# Fitting a Minibinder to a Microbacterium Immunity Protein

A tyrosine near the end of the target chain lies in a loop with a tryptophan, a glutamate and a phenylalanine. That loop, a second loop and a set of strands bearing aromatic and charged side chains make up most of the site considered here. The target is immunity protein 8 of a polymorphic toxin system from an unclassified Microbacterium, or possibly one domain of it. All structures and binding effects below are computed, not measured.

Target sequence: MKLDSGVITAELRYIYSTDIDVDTYRSPTPDDDGQWIRLIVGPKDALGEESLDVLVCTSHWLAREIRDNGPRLVRHTLLMPEFDIHTAEAILRREVEKATGETWEDVAQSLVQTGYWEFDSYRP

Starting binder: MSEEELGEFLKVLAIVKEKLPDADVDEVLDFYEQYRKQRPIFKKEPPAEFIARRFIAFIEYKERLKR

The binder is a helical protein of 67 residues. In the starting model, its second and third helices face the target's 117–122 loop, and the third also crosses the strands. The loop joining these helices runs beside target residues 16–19. Swaps always refer to the binder, and each candidate is made from the best design so far and compared with it.

## Candidate 1: E4K, P40E, P47A

The predicted effect of E4K, P40E and P47A is strongly unfavorable for binding. Binder E4 in helix 1 and P40 in the connecting loop have no steady target contact, while P47 only grazes target Y16 and T18. The candidate cannot be placed reliably on the target. Removing both prolines may loosen the loop, but the contacts themselves offer little explanation. The starting design stays.

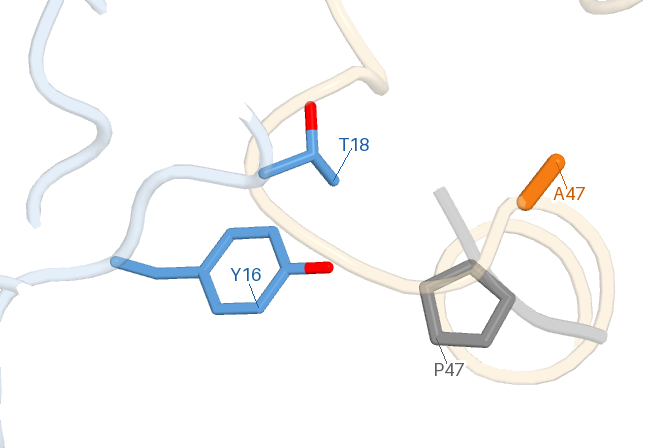
P47A near target Y16 and T18, with the variant laid onto the earlier pose, the old side chain gray, the new one orange and target residues blue. Only one of the repeated predictions is pictured each time, with dashes for its possible hydrogen bonds; the discussion ignores those that don't recur across predictions.

## Candidate 2: I41R, F50Y, R53S

Together, I41R, F50Y and R53S weaken predicted affinity. Before the swaps, binder I41 in the loop rests on target W36 and D53. In helix 3, F50 lies against target Y16, R38 and I40, and the binder's R53 forms a hydrogen bond to target Y14 and a salt bridge to target E49.

No trustworthy model of the new complex emerges. Serine is too short and lacks the charge to replace that arginine, and the other swaps bring polar groups into packed positions. Any of these could contribute, and none is kept.

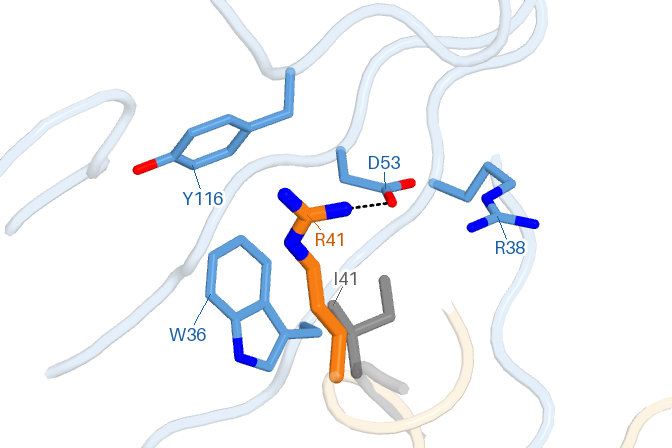
I41R beside target W36, R38, D53 and Y116.

## Candidate 3: Y35I, F42W, F58L

With Y35I, F42W and F58L, predicted affinity worsens. Binder Y35 in helix 2 makes only glancing contact. The loop residue F42, however, nestles among target residues 16–19, W36 and R38, and F58 in helix 3 meets target F119 and Y122. The new binding geometry is uncertain. Tryptophan may fit the first site poorly, and leucine offers no flat ring to the second. The starting design remains the best so far.

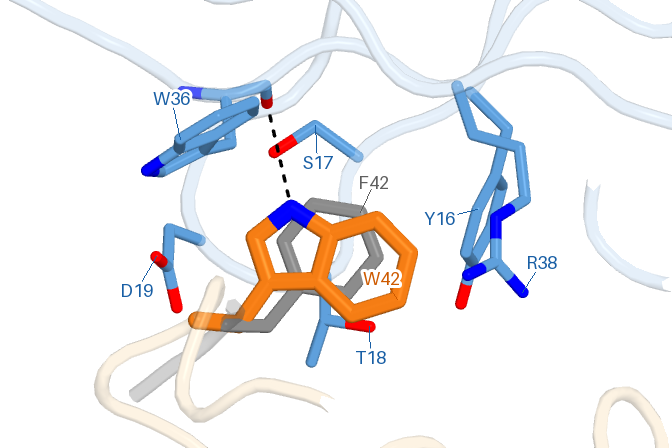
F42W among target Y16, S17, T18, D19, W36 and R38.

## Candidate 4: Q34F, P47D

The binder bearing Q34F and P47D is predicted to engage the target more tightly than the best design so far. In helix 2, Q34 lies against target Y122, and its replacement covers target S121 as well. Nearby, binder D30 and the backbone of F31 gain hydrogen bonds to target Y122, and F31 reaches target F119. In the loop, D47 only brushes target Y16, and binder F42 loses contact with target T18.

A ring beside the target's aromatic loop plausibly buries more nonpolar surface than glutamine does, although the swaps are not tested separately. Both are carried forward.

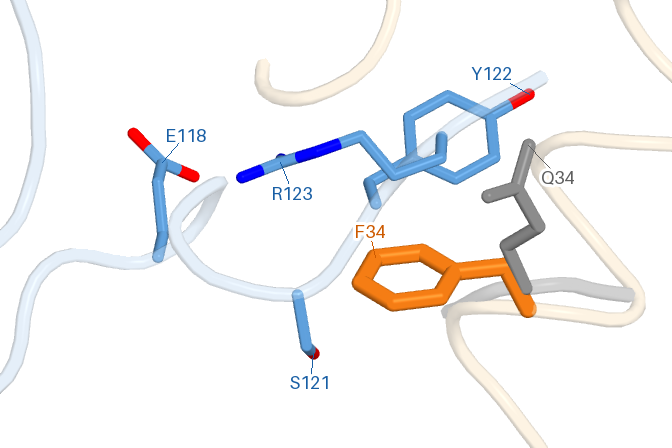
Q34F beside target E118, S121, Y122 and R123.

## Candidate 5: F42G, F58L, Y61L

The computed effect of F42G, F58L and Y61L is highly unfavorable. Glycine removes the side chain that sits between target Y16, W36 and R38. The leucines replace helix 3 rings that meet the target's aromatic loop, F58 at target F119, Y122 and P124, and Y61 at target W117 and F119. The model no longer settles on a clear placement, probably because packing is stripped from both regions at once. The swaps are discarded.

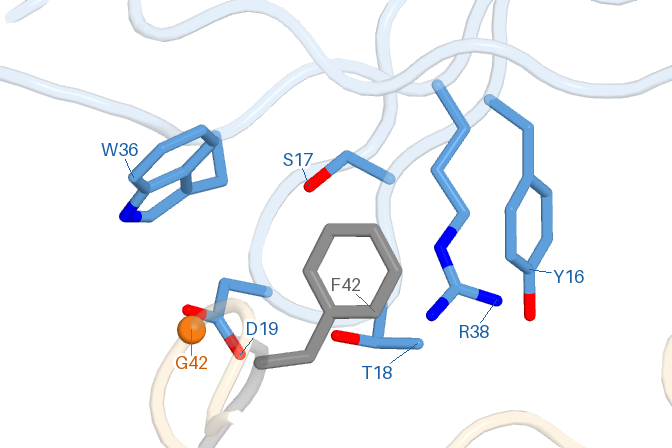
F42G beside target residues 16–19, W36 and R38.

## Candidate 6: F42E, R54H, F58I

The combination of F42E, R54H and F58I sharply weakens predicted affinity. Binder R54 in helix 3 forms salt bridges with target E49 and E118, which a shorter, mostly neutral histidine is unlikely to preserve. Glutamate at binder position 42 puts an acid near target D19, and isoleucine removes the ring facing target F119 and Y122. With no dependable structure for the candidate, these remain inferences. Nothing is carried forward.

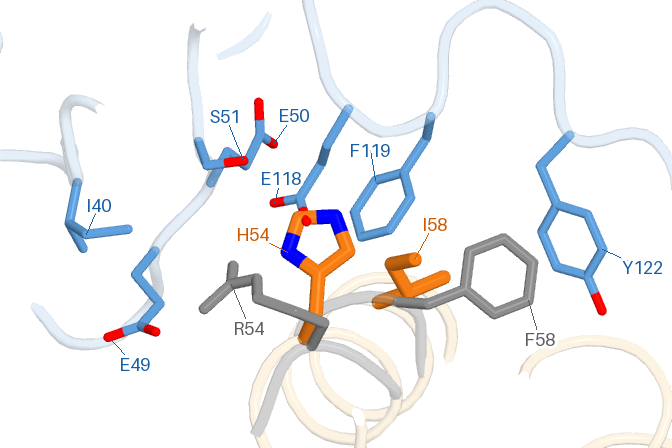
R54H and F58I, laid onto the earlier pose, near target E49, E118, F119 and Y122.

## Candidate 7: E45K, P46N, R53E

After E45K, P46N and R53E, predicted affinity falls. None of the new residues holds a steady target contact. Binder E45 had only skimmed target T18, but P46 had packed against target Y16 and T18, and R53 had bonded to target Y14 and E49. The loop also loses the contacts of F42 with target Y16 and of the K44 backbone with target T18, although binder Y35 gains a hydrogen bond to target E118.

The likely costs are a less well seated loop and an acid where target E49 had a positive partner. The swaps are dropped.

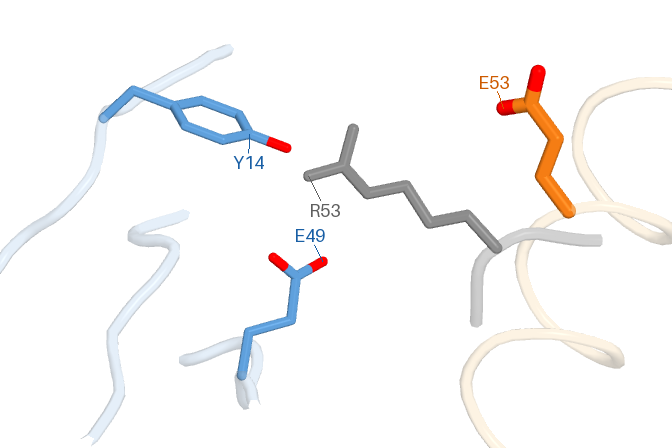
R53E near target Y14 and E49.

## Candidate 8: E33R, E45Q, E60Q

A binder carrying E33R, E45Q and E60Q is expected to hold the target more tightly than the best design so far. The contacts do not explain this. Binder position 33 in helix 2 still has no steady partner, loop position 45 still skims target T18, and position 60 in helix 3 still skims target G48 and E49. Each swap removes a negative charge, which may ease repulsion from this acidic site. All three are kept.

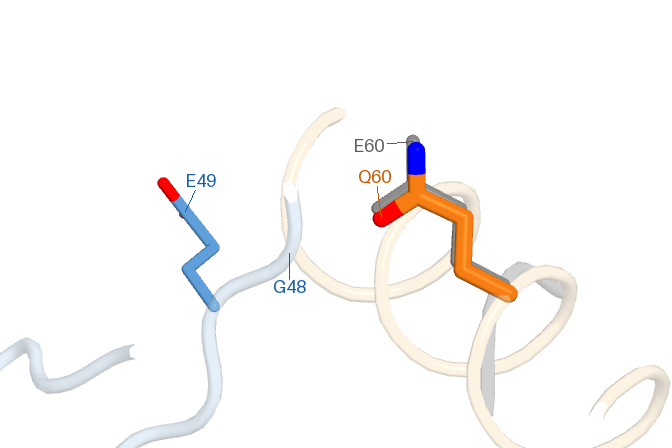
E60Q near target G48 and E49.

## Candidate 9: V12I, A48P, A52V

The predicted effect of V12I, A48P and A52V is strongly favorable. Binder position 12 lies in helix 1, and positions 48 and 52 in helix 3. None has a steady target contact before or after, yet the interface shifts. Binder F34 gains target F119, while Y35 and Q38 form hydrogen bonds to target E118 and S121, respectively. Binder D30 and F31 give up their bonds to target Y122, and F31 leaves target F119.

The benefit is presumably indirect. Larger nonpolar side chains may improve the binder's own packing, and proline can suit the start of a helix. No single swap can take the credit, and all three go forward.

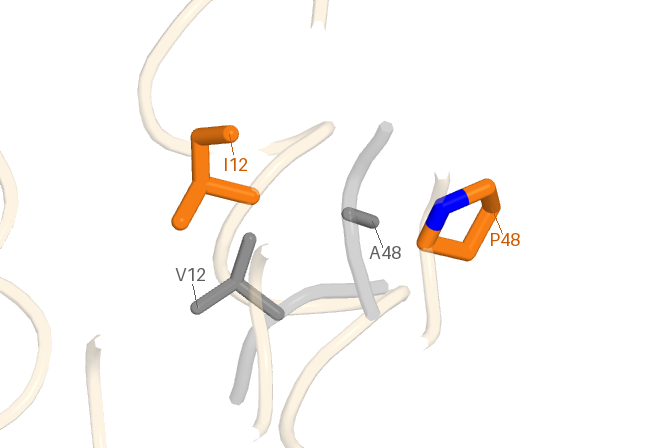
V12I and A48P, with no target residue close enough to be drawn.

## Candidate 10: Q38H, I41V, F58W

Introducing Q38H, I41V and F58W greatly weakens predicted affinity. In the binder loop, histidine preserves the hydrogen bond to target S121, but the shorter valine keeps only target W36, losing target R38 and D53. Tryptophan at binder position 58 still meets target F119 and Y122. Elsewhere, binder F42 loses target T18 and F50 loses target Y14, while K44 and R53 pick up packing on those residues.

Thinner packing at position 41 and an oversized ring at 58 are possible causes, though the contact changes seem modest for so large a loss. The best design so far stands.

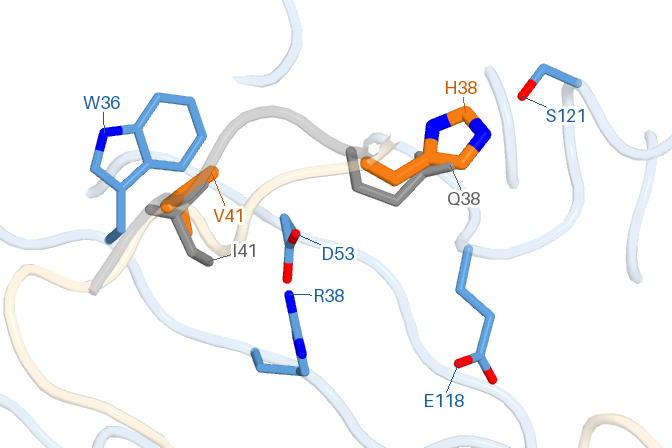
I41V and Q38H near target W36, R38, D53, E118 and S121.

## Candidate 11: R33E, F34Q, F42L

With R33E, F34Q and F42L, predicted affinity worsens greatly. Binder position 33 regains its negative charge but still has no steady contact. Q34 keeps target Y122 and bonds to the backbone of target R123, but loses target F119. L42 retains target Y16, D19 and R38 while giving up target S17, T18 and W36. The bond from binder Y35 to target E118 also disappears.

Leucine appears to fill the site less completely than phenylalanine, though the two reversions may share the cost. The swaps are not kept.

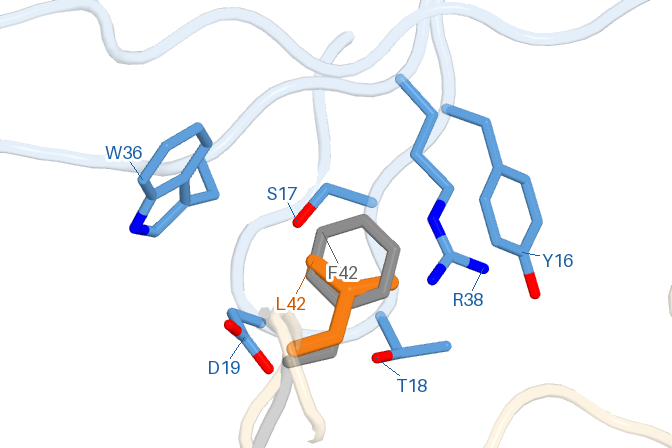
F42L among target Y16, S17, T18, D19, W36 and R38.

## Candidate 12: F34I, F42H, A57E

The binder bearing F34I, F42H and A57E is predicted to engage the target far less tightly than the best design so far. Its position on the target is unresolved. Isoleucine removes the ring against target F119 and Y122, and histidine offers target Y16 and W36 a smaller, more polar partner. Binder A57 in helix 3 lies just within reach of target E49 and E118, so glutamate there probably adds repulsion. All three are set aside.

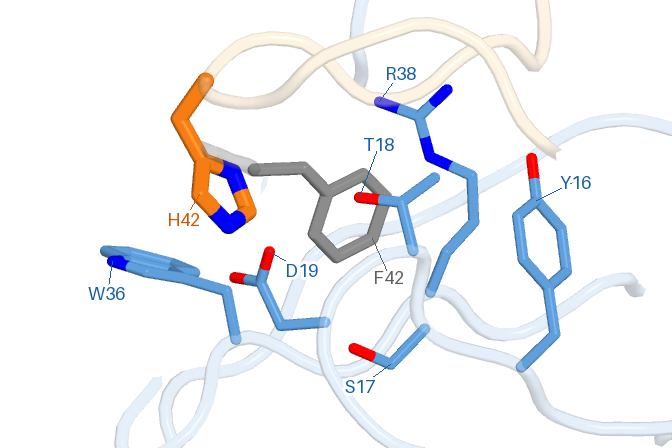
F42H beside target residues 16–19, W36 and R38.

## Candidate 13: K44R, D47G, L65I

The computed effect of K44R, D47G and L65I is roughly neutral. Binder R44 keeps the backbone hydrogen bond to target T18 and adds side-chain contact with it. G47 loses the aspartate's hydrogen bond to target Y16 but keeps the one made by the backbone. Near the end of helix 3, I65 rests on target Y122 as leucine did. Preserved backbone bonds may explain the tolerance, or small gains and losses may cancel. The best design so far is unchanged.

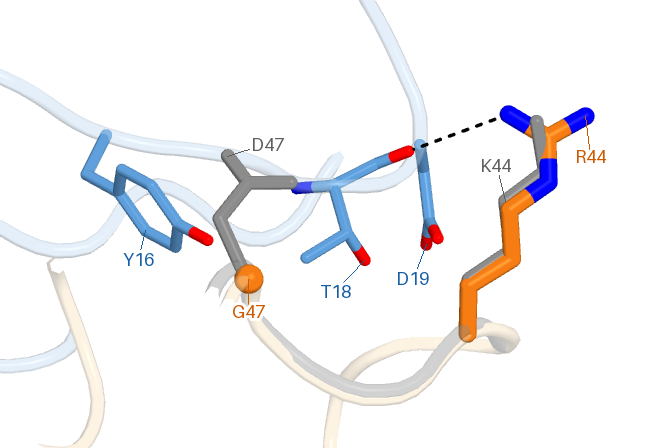
K44R and D47G along target Y16, T18 and D19.

## Candidate 14: K44H, R53N, R64N

Taken together, K44H, R53N and R64N markedly weaken predicted affinity. Binder H44 keeps its backbone bond to target T18 and adds hydrogen bonds to target D19. In helix 3, however, N53 loses the salt bridge to target E49, and N64 loses those to target E50 and E105. Binder I41 also loses target R38, and F50 loses target Y14. Replacing long, positive side chains with short, neutral ones likely outweighs the added loop bonds. The candidate is not retained.

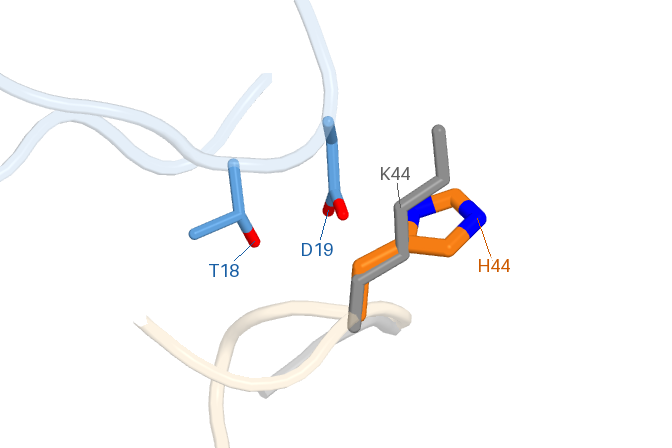
K44H beside target T18 and D19.

## Candidate 15: Q38D, F58L

With Q38D and F58L, predicted affinity drops steeply. Binder D38 loses the hydrogen bond to target S121 and brings a negative charge near target E118. L58 still touches target F119 and Y122, though without a ring. The bonds from binder Y35 to target E118 and from the D47 backbone to target Y16 vanish, while binder K44 and R53 gain bonds to target D19 and Y14, respectively. Repulsion and poorer aromatic packing are both plausible causes. Neither swap is kept.

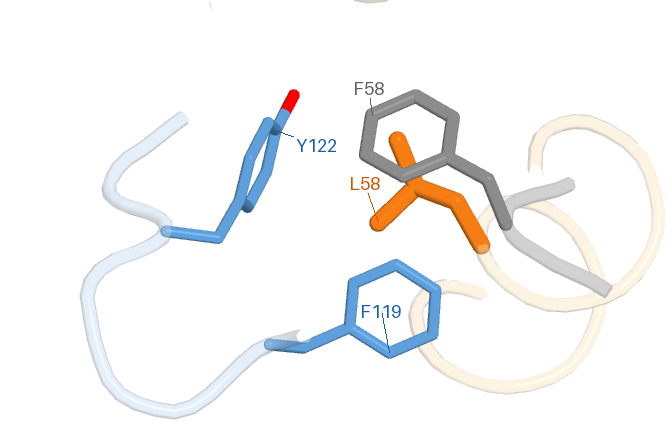
F58L against target F119 and Y122.

## Candidate 16: K43R, P46Q, R64E

A binder carrying K43R, P46Q and R64E is expected to hold the target much less tightly than the best design so far. The original K43 packs against target D19 and bonds to it through the backbone, P46 rests on target Y16 and T18, and R64 pairs with target E50 and E105. The candidate yields no reliable complex. Reversing the charge beside those glutamates is a likely cause, and losing the proline may unsettle the loop. The swaps are discarded.

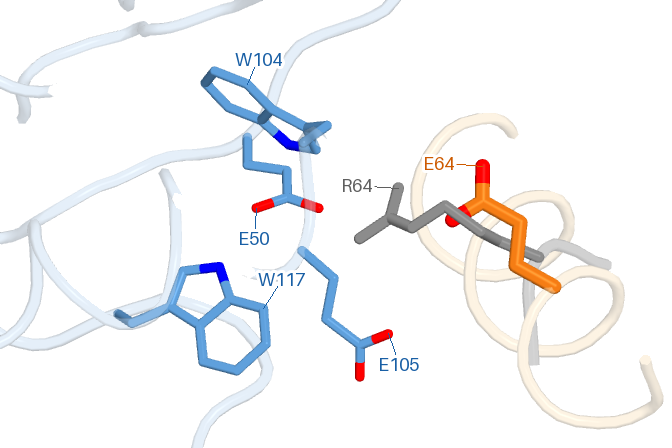
R64E near target E50, W104, E105 and W117.

## The final design and what the target favors

Candidate 9 is the best overall. It carries V12I, E33R, Q34F, E45Q, P47D, A48P, A52V and E60Q, and is predicted to bind far better than the starting design, with a confidently modelled interface.

Final binder: MSEEELGEFLKILAIVKEKLPDADVDEVLDFYRFYRKQRPIFKKQPDPEFIVRRFIAFIQYKERLKR

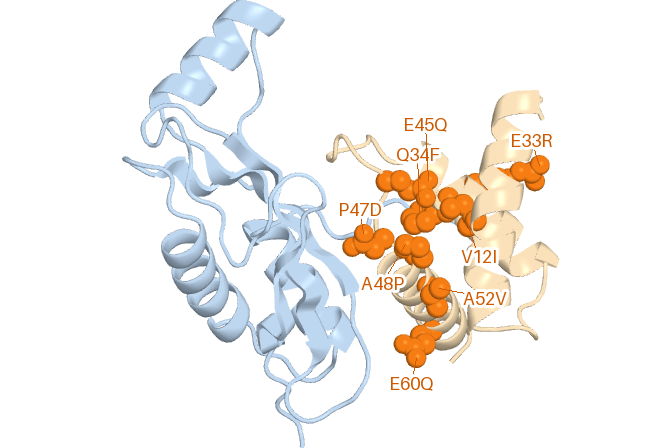
The whole final complex, with the target pale blue, the binder pale orange and side chains that differ from the start shown as orange spheres.

Because swaps always come in groups, preferences at single positions are inferences. The predictions favor aromatic side chains in two regions. Binder F34, F58 and Y61 gather around target F119 and Y122, while F42 and F50, supported by I41, cover the surface around target Y16, W36 and R38. Every candidate that replaces F42 or F58 fares worse, whether the new residue is smaller or larger.

The predictions also favor arginines at binder positions 53, 54 and 64, facing target E49, E118, E50 and E105. Binder Y35 and Q38 supply hydrogen bonds to target E118 and S121. The connecting loop follows target residues 16–19 largely through backbone bonds, with some apparent side-chain freedom at binder positions 44 and 47. Away from the interface, I12, P48 and V52 are favored as a set.

The changes to avoid, according to the predictions, are removing or resizing the interface rings, shortening the arginines, replacing the loop prolines at binder positions 40 and 46, and placing acids near the target's own, particularly at binder positions 38, 42, 53, 57 and 64.